The target was a SPOR domain-containing protein from a Saprospiraceae bacterium.

Target sequence: MDSNTETAVKEYNNNQLAQTMIPVYTIQFKITSDRHEMERELATFRNEYNLKPKWTQKGPYYYLKAGAYRTKLEGYADMKAISTKYPGAFYRRKVKKQLILD

Starting antibody Fv, numbered sequentially along each chain: VH: QVQLQETGGGLVQPGGSMKISCVTSGFTFSENEMSWVRQSPGKGLEWVAEIDIKADGSTTYYAPSVKGRFTVSRDDSQNMVYLQMNNLRAEDTGIYYCAQPDIDLQVLKYWGQGTTVTVSS VL: DIVLTQTPLTLPVSPGQRATISCRASQSLNSDLRLLLNWYQQKPGQPPKLLVHALSVLASGVPARFSGSGSGTDFTLTIHPVEPEDFATYYCQQKSRGLWTFGGGTKLEIK

Co-folded model of the target and the binder:
């Protein structure tokens, strides 16, 4: 097996491993410490976007999130739309299985 | 330990071109976005460019001040990120840092030592 | 987008005193943008180093004499008491719509 063929096989295998270890992105679009604001924002978001939003809590803050993407390219249209209203929106990299199940 | 080392800076005439490089170690390069930030006495710190990981299509992003003139690229096999700078202007003069963002914290977490680019006739 | 204006440009203080560095945003930051405001410290001949993230959370190894706070358009980094190793340039930084922006910097100098 020549060196070019061996290199091509190695690159193929590495690409397959990278695909099976898929980083899971979600879009974090809002943070608030006010539970009523959180509930209003979730309801408004559901009405305005074709995505089911959810929240997590850390200390006094609620972190509002939506979408689950295997790549940033998969979420591009959603990120563009969300960023119009929520300029602080960004991809959060999650490895926990619950992001994938939603 | 994370290490970032920029090379390739120097003197260049206005309108000229230059390519600078950043070699990295101590982290999984292919799983990390990379950024370029420059610093000048007149403007301080200014973000220049960023490149996504290959799994995200190696998408590139540019500050308005350099868009169309600069190209960021990466070589995952060599753990290197590059910045090709064309049609250079005096205001491009500065120290150029490569940096590793932390996307979950939205910070520039690790910085190289910088390489100096001087655009002067 | 959002412009960050730091004052003063140069802040002379004596060791042991309080230093207050201001960062003003060109528009009001709501709670999510406010928690994307960061501070960096840069000593001469060195790259910047992360000091504070998420408005008020100290980076690893940063001593408790540093604190960040603010809301609306007005944000501050406070150093109390100032130690000799704190004489450096400080930058605020914000990210919105994918753009990283920095303040112009404040040089903390020995008085």
């Amino acid at each position: 097996m020549d060196s070019n063929t061996e290199t091509a096989v190695k690159e193929y295998n590495n690409n397959q491993l990278a695909q099976t270890m898929i980083p899971v992105y979600t879009i974090q679009f809002k943070i608030t410490s006010d539970r009523h604001e959180m509930e209003r924002e979730l309801a408004t978001f559901r009405n305005e976007y074709n995505l089911k939003p959810k929240w997590t809590q850390k200390g006094p803050y609620y972190y509002l999130k939506a979408g689950a993407y295997r790549t940033k390219l998969e979420g591009y249209a959603d990120m563009k739309a969300i960023s119009t209203k929520y300029p602080g929106a960004f991809y959060r990299r999650k490895v926990k299985k619950q992001l994938i199940l939603d | 330990q994370v290490q970032l080392q920029e090379t390739g800076g120097g003197l260049v005439q206005p309108g000229g071109s230059m390519k600078i490089s950043c070699v990295t170690s101590g982290f999984t390069f292919s799983e990390n976005e990379m950024s370029w930030v420059r610093q000048s006495p007149g403007k301080g710190l200014e973000w220049v460019a960023e490149i996504d990981i290959k799994a995200d299509g190696s998408t590139t992003y540019y500050a308005p001040s350099v868009k169309g003139r600069f190209t960021v690229s990466r070589d995952d096999s060599q753990n290197m990120v590059y910045l090709q700078m064309n049609n250079l202007r005096a205001e491009d003069t500065g120290i150029y840092y490569c940096a590793q963002p932390d996307i979950d914290l939205q910070v520039l977490k690790y910085w190289g030592q910088g390489t100096t680019v001087t655009v002067s006739s | 987008d959002i412009v960050l204006t730091q004052t003063p440009l140069t802040l002379p203080v004596s060791p042991g005193q309080r230093a207050t560095i201001s960062c003003r945003a060109s528009q009001s930051l709501n709670s999510d943008l406010r928690l994307l405001l960061n501070w960096y410290q840069q000593k001469p001949g060195q790259p910047p180093k992360l000091l504070v993230h998420a408005l008020s959370v100290l980076a690893s190894g940063v001593p408790a004499r540093f604190s960040g706070s603010g809301s609306g358009t007005d944000f501050t980094l406070t150093i109390h008491p100032v130690e000799p190793e704190d004489f450096a340039t400080y930058y605020c930084q914000q990210k919105s719509r994918g753009l990283w922006t920095f303040g112009g910097g404040t040089k903390l100098e020995i008085k």

All structures and binding outcomes here were predicted by computation, and none was measured experimentally.

The first variant changed light-chain serine 96 to threonine in CDR-L3, where the serine rested against the target's Pro87. When assessed, it was predicted to perform about like the starting design, which remained the incumbent. Threonine only grazed Pro87, so its extra methyl group apparently added nothing useful.

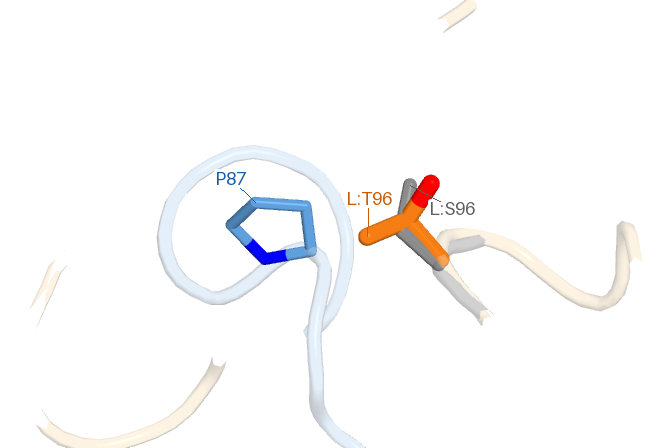
Light-chain serine 96 to threonine beside Pro87, with the old side chain in gray, the new one in orange and target residues in blue. Throughout, dashed lines are the polar contacts of just the one model drawn; the text goes by what most predictions agree on, which may be fewer bonds.

Next door, light-chain arginine 97 to valine replaced a residue that hydrogen-bonded to the target backbone at Ser83 and Thr84, and met Pro87 through both packing and a backbone-to-backbone hydrogen bond. The sequence containing valine was predicted to bind more loosely and was set aside. Valine merely brushed the target's Ser83, Pro87 and Ala89. A short nonpolar side chain cannot donate hydrogen bonds as arginine does, which probably explained the loss.

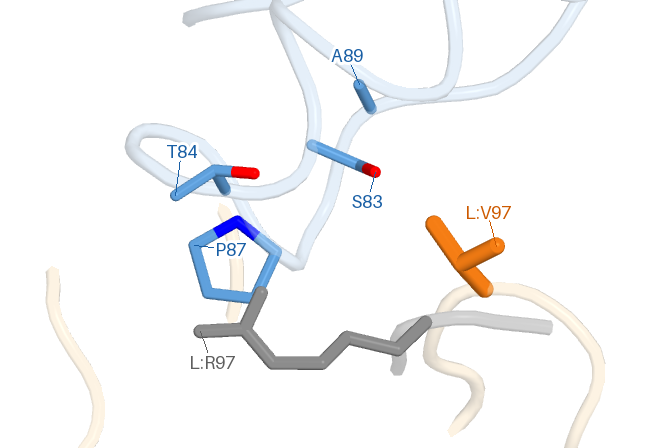
Light-chain arginine 97 to valine, with target Ser83, Thr84, Pro87 and Ala89.

In CDR-H3, heavy-chain aspartate 104 to asparagine altered a residue that lay against the target's Arg93 and hydrogen-bonded to its backbone. Following this substitution, the complex showed improved predicted binding, and the variant became the incumbent. Asparagine kept those contacts and added packing and a backbone hydrogen bond with the target's Arg92. Elsewhere, heavy-chain Glu31 gained a salt bridge to target Lys96, while light-chain Leu36 left target Gly88. A neutral amide, able to donate as well as accept hydrogen bonds, may have suited this strand's backbone better than a carboxylate, despite the neighboring arginines.

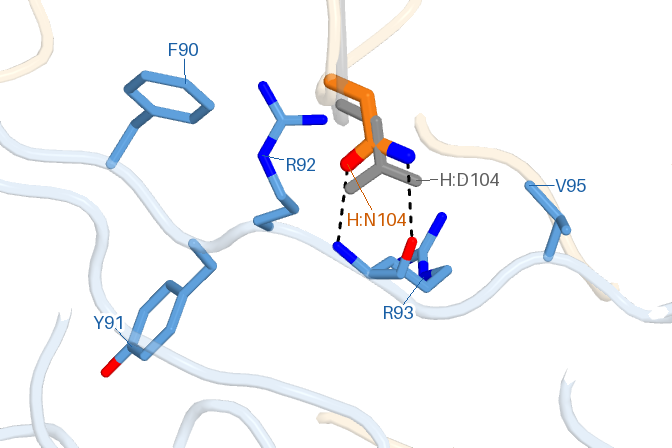
Heavy-chain aspartate 104 to asparagine, with the target segment from Phe90 to Arg93 and Val95.

Light-chain leucine 35 to isoleucine reshaped a CDR-L1 side chain that sat against the target's Ile31 and Tyr61. Carrying it, the antibody was expected to be a far weaker binder, and the incumbent stood. The variant could not be placed on the target with confidence. Branching close to the backbone may have fitted the loop poorly, but there were no reliable contacts to confirm this.

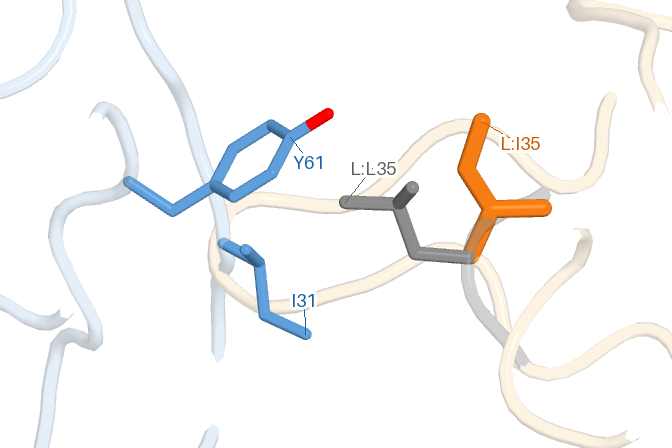
Light-chain leucine 35 to isoleucine, superimposed on the earlier pose beside target Ile31 and Tyr61.

Heavy-chain aspartate 56 to threonine came next. This CDR-H2 aspartate packed against the target's Tyr25, Thr71 and Lys72, hydrogen-bonding to Tyr25 and the Lys72 backbone. The substitution sharply lowered predicted affinity and was dropped. Threonine still touched Thr71 and Lys72 but lost the hydrogen bonds, and the bridge from heavy-chain Glu31 to target Lys96 disappeared. The carboxylate seemed to supply polar contacts that a hydroxyl could not.

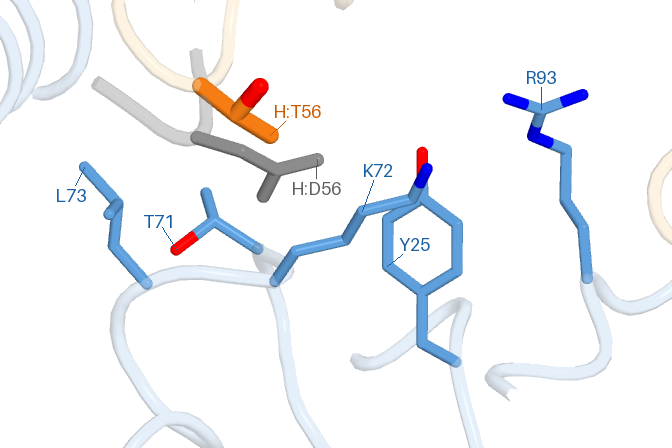
Heavy-chain aspartate 56 to threonine, with target Tyr25, Thr71, Lys72, Leu73 and Arg93.

Another variant paired heavy-chain isoleucine 53 to tryptophan with heavy-chain aspartate 56 to glutamate. The isoleucine only skimmed the target's Tyr25 and Arg93, while the aspartate held Tyr25, Thr71 and Lys72. The pair was predicted to underperform the incumbent and was not kept. Glutamate reproduced the aspartate's contacts, and tryptophan hydrogen-bonded to Tyr25 and packed against Arg93. However, the pose shifted, costing heavy-chain Glu33 its salt bridge to target Lys72 and light-chain Arg97 its hydrogen bond to target Thr84. The added bulk may have displaced the antibody, though neither substitution was tested alone.

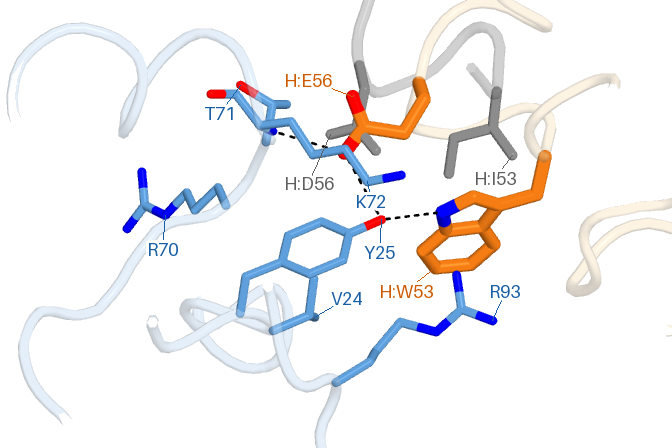
Heavy-chain isoleucine 53 to tryptophan and aspartate 56 to glutamate, with target Tyr25, Thr71, Lys72 and Arg93.

Light-chain leucine 35 to arginine put a charge where leucine met the target's Ile31 and Tyr61. This sequence bound far more loosely in the prediction and was discarded. The antibody adopted a different pose, with arginine just reaching the target's Asn50. The original hydrophobic patch probably accommodated a charged group poorly.

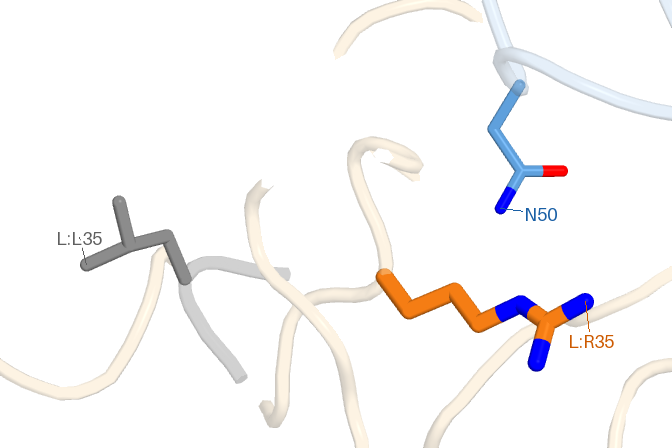
Light-chain leucine 35 to arginine, with target Asn50.

Light-chain arginine 34 to alanine was then combined with light-chain leucine 35 to phenylalanine. The arginine had no steady target contact, and the leucine lay against target Ile31 and Tyr61. With both substitutions, the complex showed improved predicted binding, making this the new incumbent. Neither new residue held a steady contact in this model, and packing was lost between light-chain Asp32 and target Lys30 and between light-chain Ser96 and target Pro87. The contacts did not explain the gain, and neither substitution could be credited separately.

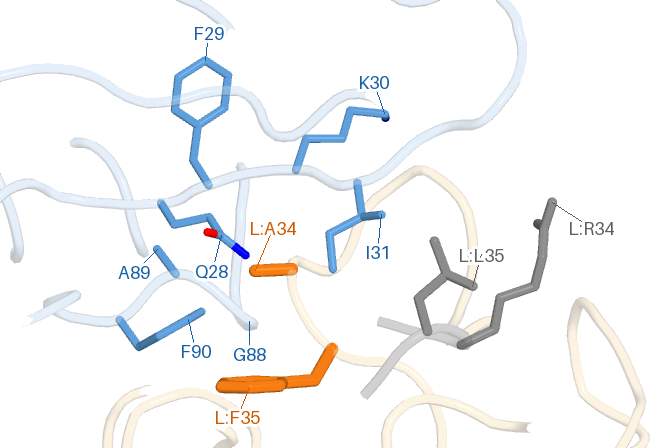
Light-chain arginine 34 to alanine and leucine 35 to phenylalanine, with target Gln28 to Ile31 and Gly88 to Phe90.

Heavy-chain isoleucine 53 to valine was tried together with heavy-chain aspartate 56 to glutamate. The isoleucine still grazed target Tyr25 and Arg93, while the aspartate held Tyr25 and Lys72 and now formed a salt bridge with Arg93. Carrying both, the antibody was predicted to be a much weaker binder, so the incumbent stayed. Valine made no steady contact. Glutamate touched Thr71 and Lys72 but lost Tyr25 and Arg93, and heavy-chain Asp52 stopped packing against Lys72. Both glutamate variants had fared worse, suggesting that aspartate's length mattered, although position 53 changed each time too.

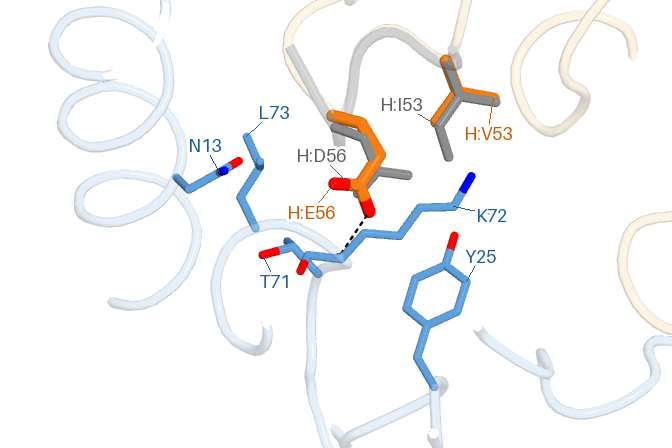
Heavy-chain isoleucine 53 to valine and aspartate 56 to glutamate, with target Tyr25, Thr71, Lys72 and Leu73.

Heavy-chain asparagine 104 to tyrosine replaced the residue that packed and hydrogen-bonded along the target's Arg92 and Arg93. It greatly reduced predicted affinity and was not carried forward. No reliable pose emerged, so the cause was uncertain, but an aromatic ring may have been too large for such a close approach to the strand.

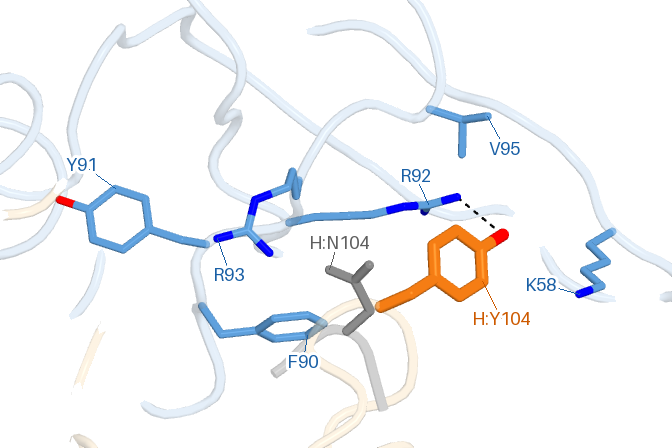
Heavy-chain asparagine 104 to tyrosine, with target Lys58, Phe90 to Arg93 and Val95.

In CDR-L1, light-chain serine 31 to leucine changed a residue that by then only brushed the target's Lys30. The variant was predicted to outperform the incumbent and took its place. Leucine packed against the target's Ile31, Thr32 and Tyr61, and neighboring light-chain Asp32 settled against target Lys30 and Ile31. The larger nonpolar side chain probably covered hydrophobic surface that serine had left unused.

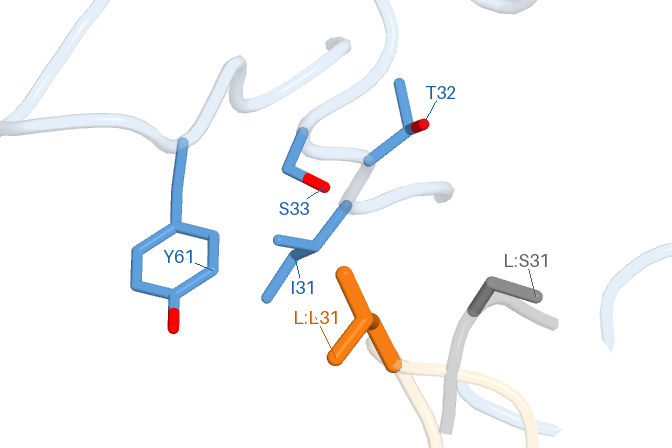
Light-chain serine 31 to leucine, with target Ile31, Thr32, Ser33 and Tyr61.

The next variant combined heavy-chain aspartate 52 to isoleucine with light-chain serine 96 to valine. The CDR-H2 aspartate packed against target Lys72 and formed a salt bridge with it, whereas the serine lightly touched target Pro87. This sequence was predicted to bind more loosely and was set aside. Valine packed against Pro87, but isoleucine scarcely reached Lys72. The missing salt bridge was the likelier cause, though the substitutions were not separated.

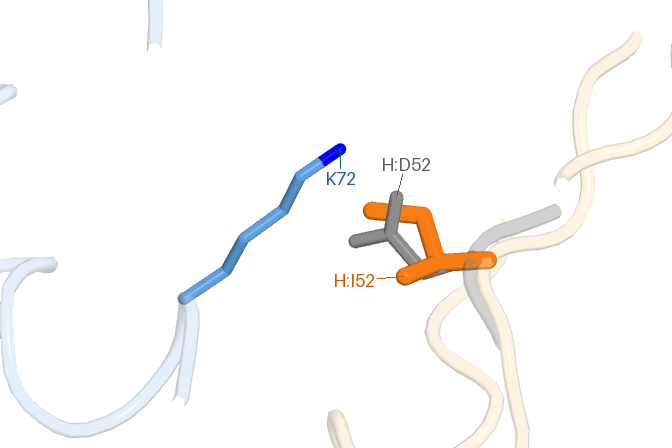
Heavy-chain aspartate 52 to isoleucine, with target Lys72.

Light-chain serine 96 to arginine brought a long, charged side chain to the slight contact with target Pro87. Afterward, the complex showed essentially unchanged predicted binding, and the incumbent was retained. Arginine packed against Pro87 without gaining a polar partner, suggesting that this position had room to spare but little to offer.

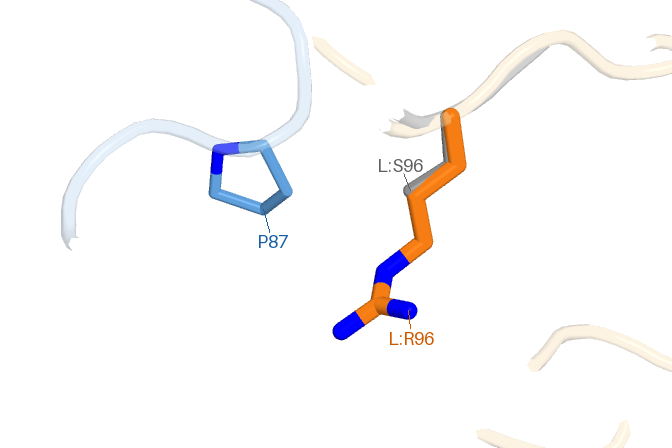
Light-chain serine 96 to arginine, with target Pro87.

Heavy-chain asparagine 104 to lysine was paired with light-chain serine 96 to threonine. The asparagine lay against target Arg93 and hydrogen-bonded to its backbone, while the serine grazed target Pro87. With this pair, the antibody was expected to be a far weaker binder, and the incumbent stood. Threonine packed against Pro87, but lysine found no steady contact, and heavy-chain Asp56 lost its salt bridge to Arg93. Since threonine alone had been neutral in the starting design, lysine was the likelier cause, being long and positively charged beside the target's arginines.

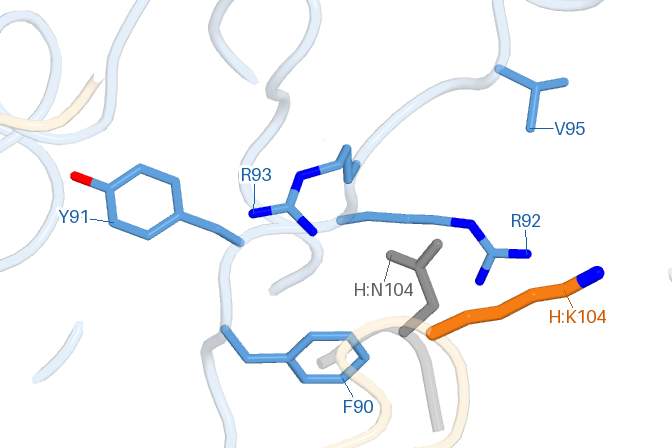
Heavy-chain asparagine 104 to lysine, with target Phe90 to Arg93 and Val95.

Light-chain leucine 33 to arginine altered a CDR-L1 residue resting on the target loop at Pro87 and Gly88. The substitution lowered predicted affinity and was dropped. Arginine packed against target Tyr86 and Pro87 and made hydrogen bonds to the backbone at Lys85 and Gly88, but came close to the positive Lys30. The pose shifted, bringing light-chain Asp32 near the negative target Glu37, while target Arg93 lost its bridge to heavy-chain Asp56 and its packing with heavy-chain Asn104. Repulsion and displacement probably outweighed the new bonds.

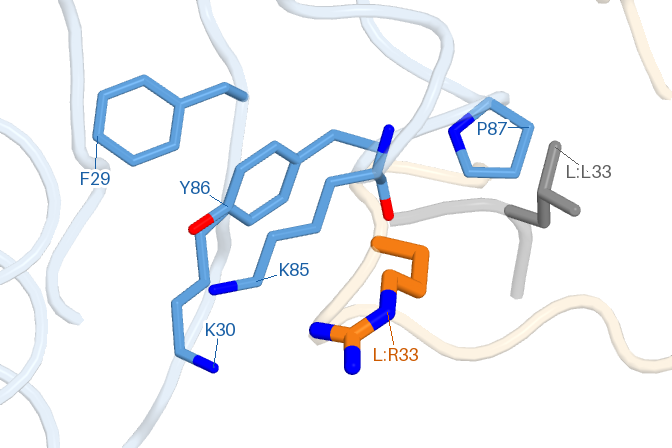
Light-chain leucine 33 to arginine, with target Phe29, Lys30, Lys85, Tyr86 and Pro87.

Heavy-chain threonine 59 to tyrosine accompanied light-chain leucine 33 to glutamate. The CDR-H2 threonine skimmed target Leu73, and the leucine covered target Pro87 and Gly88. The variant was predicted to underperform the incumbent by a wide margin and was discarded. Tyrosine made no steady contact. Glutamate touched Gly88 and hydrogen-bonded to its backbone but left Pro87, while light-chain Leu31 lost target Thr32 and Tyr61, and light-chain Leu36 lost Gly88. A charge at position 33 may again have unsettled the loop's packing, although the tyrosine could have contributed.

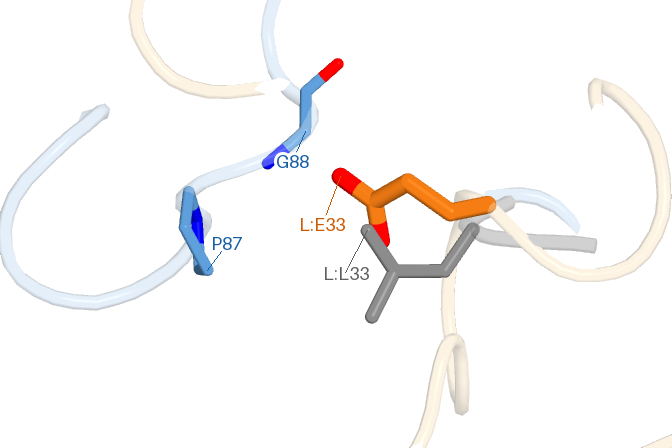
Light-chain leucine 33 to glutamate, with target Pro87 and Gly88.

Light-chain serine 96 to phenylalanine placed an aromatic ring where serine grazed target Pro87. The resulting sequence was predicted to bind about as tightly as the incumbent, which stayed. The ring packed against Pro87, but as with arginine, that contact appeared to contribute little.

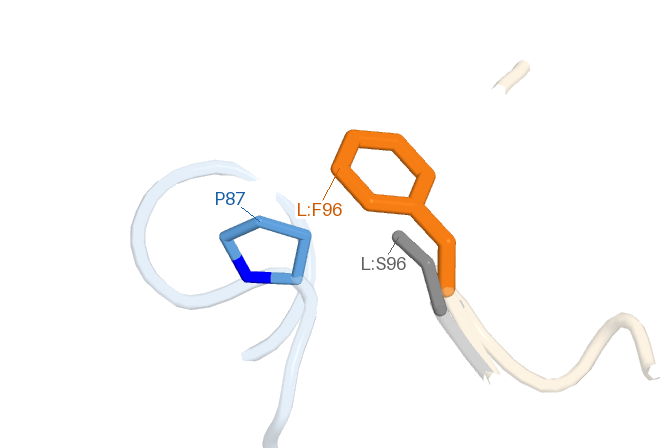
Light-chain serine 96 to phenylalanine, with target Pro87.

Heavy-chain isoleucine 103 to phenylalanine was combined with light-chain leucine 31 to serine, restoring that starting residue. The CDR-H3 isoleucine lay against target Arg93, and the leucine against target Ile31, Thr32 and Tyr61. Following these substitutions, predicted binding was severely impaired, and the incumbent was kept. The complex could not be modeled confidently. Giving up the leucine's packing probably hurt, and the ring may have crowded Arg93, but their shares could not be separated.

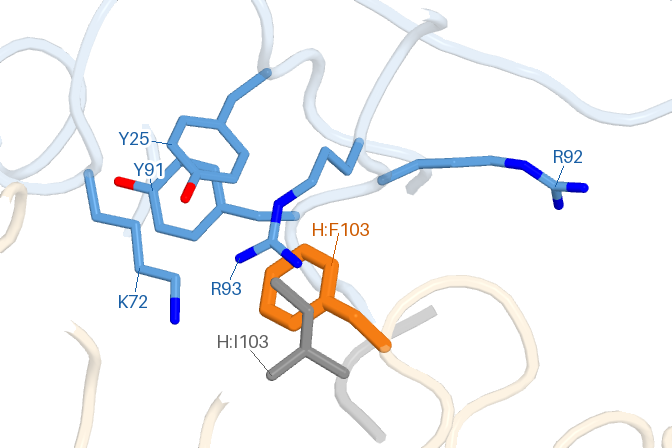
Heavy-chain isoleucine 103 to phenylalanine, with target Tyr25, Lys72, Tyr91, Arg92 and Arg93.

The best design carried heavy-chain aspartate 104 to asparagine and, in the light chain, serine 31 to leucine, arginine 34 to alanine and leucine 35 to phenylalanine. It was predicted to bind far better than the starting design, with a confidently modeled interface in which light-chain Phe35 did pack against target Ile31 and Tyr61.

Final sequences: VH: QVQLQETGGGLVQPGGSMKISCVTSGFTFSENEMSWVRQSPGKGLEWVAEIDIKADGSTTYYAPSVKGRFTVSRDDSQNMVYLQMNNLRAEDTGIYYCAQPDINLQVLKYWGQGTTVTVSS VL: DIVLTQTPLTLPVSPGQRATISCRASQSLNLDLAFLLNWYQQKPGQPPKLLVHALSVLASGVPARFSGSGSGTDFTLTIHPVEPEDFATYYCQQKSRGLWTFGGGTKLEIK

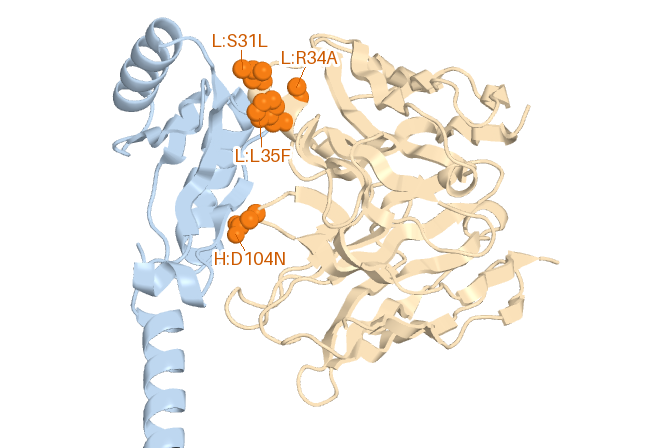
The final complex, with the target in pale blue, the antibody in pale orange and the side chains that differ from the start as orange spheres.

Overall, the predictions favored an acidic heavy-chain surface facing the target's basic residues. Heavy-chain Glu33, Asp52 and Asp56 formed salt bridges in the patch around target Lys72 and Arg93, Asp56 also hydrogen-bonded to target Tyr25, and Glu31 reached target Lys96. Every variant that replaced Asp52 or Asp56 fared worse. At heavy-chain position 104, beside Ile103, a compact neutral amide was favored against target Arg93, and the tyrosine and lysine variants did poorly.

On the light chain, the predictions favored nonpolar CDR-L1 side chains: Leu31 and Phe35 against target Ile31 and Tyr61, Leu33 against Pro87 and Gly88, and Leu36 against Gly88 and Phe90, which heavy-chain Gln106 also touched. Light-chain Asp32 paired with target Lys30, and Arg97 supplied hydrogen bonds to the target backbone at Ser83 and Thr84 that valine could not. Light-chain position 96 tolerated varied side chains without benefit. The predictions argued against charge at light-chain positions 33 and 35, isoleucine at 35, and new local contacts that came at the cost of the salt bridges to target Lys72 and Arg93.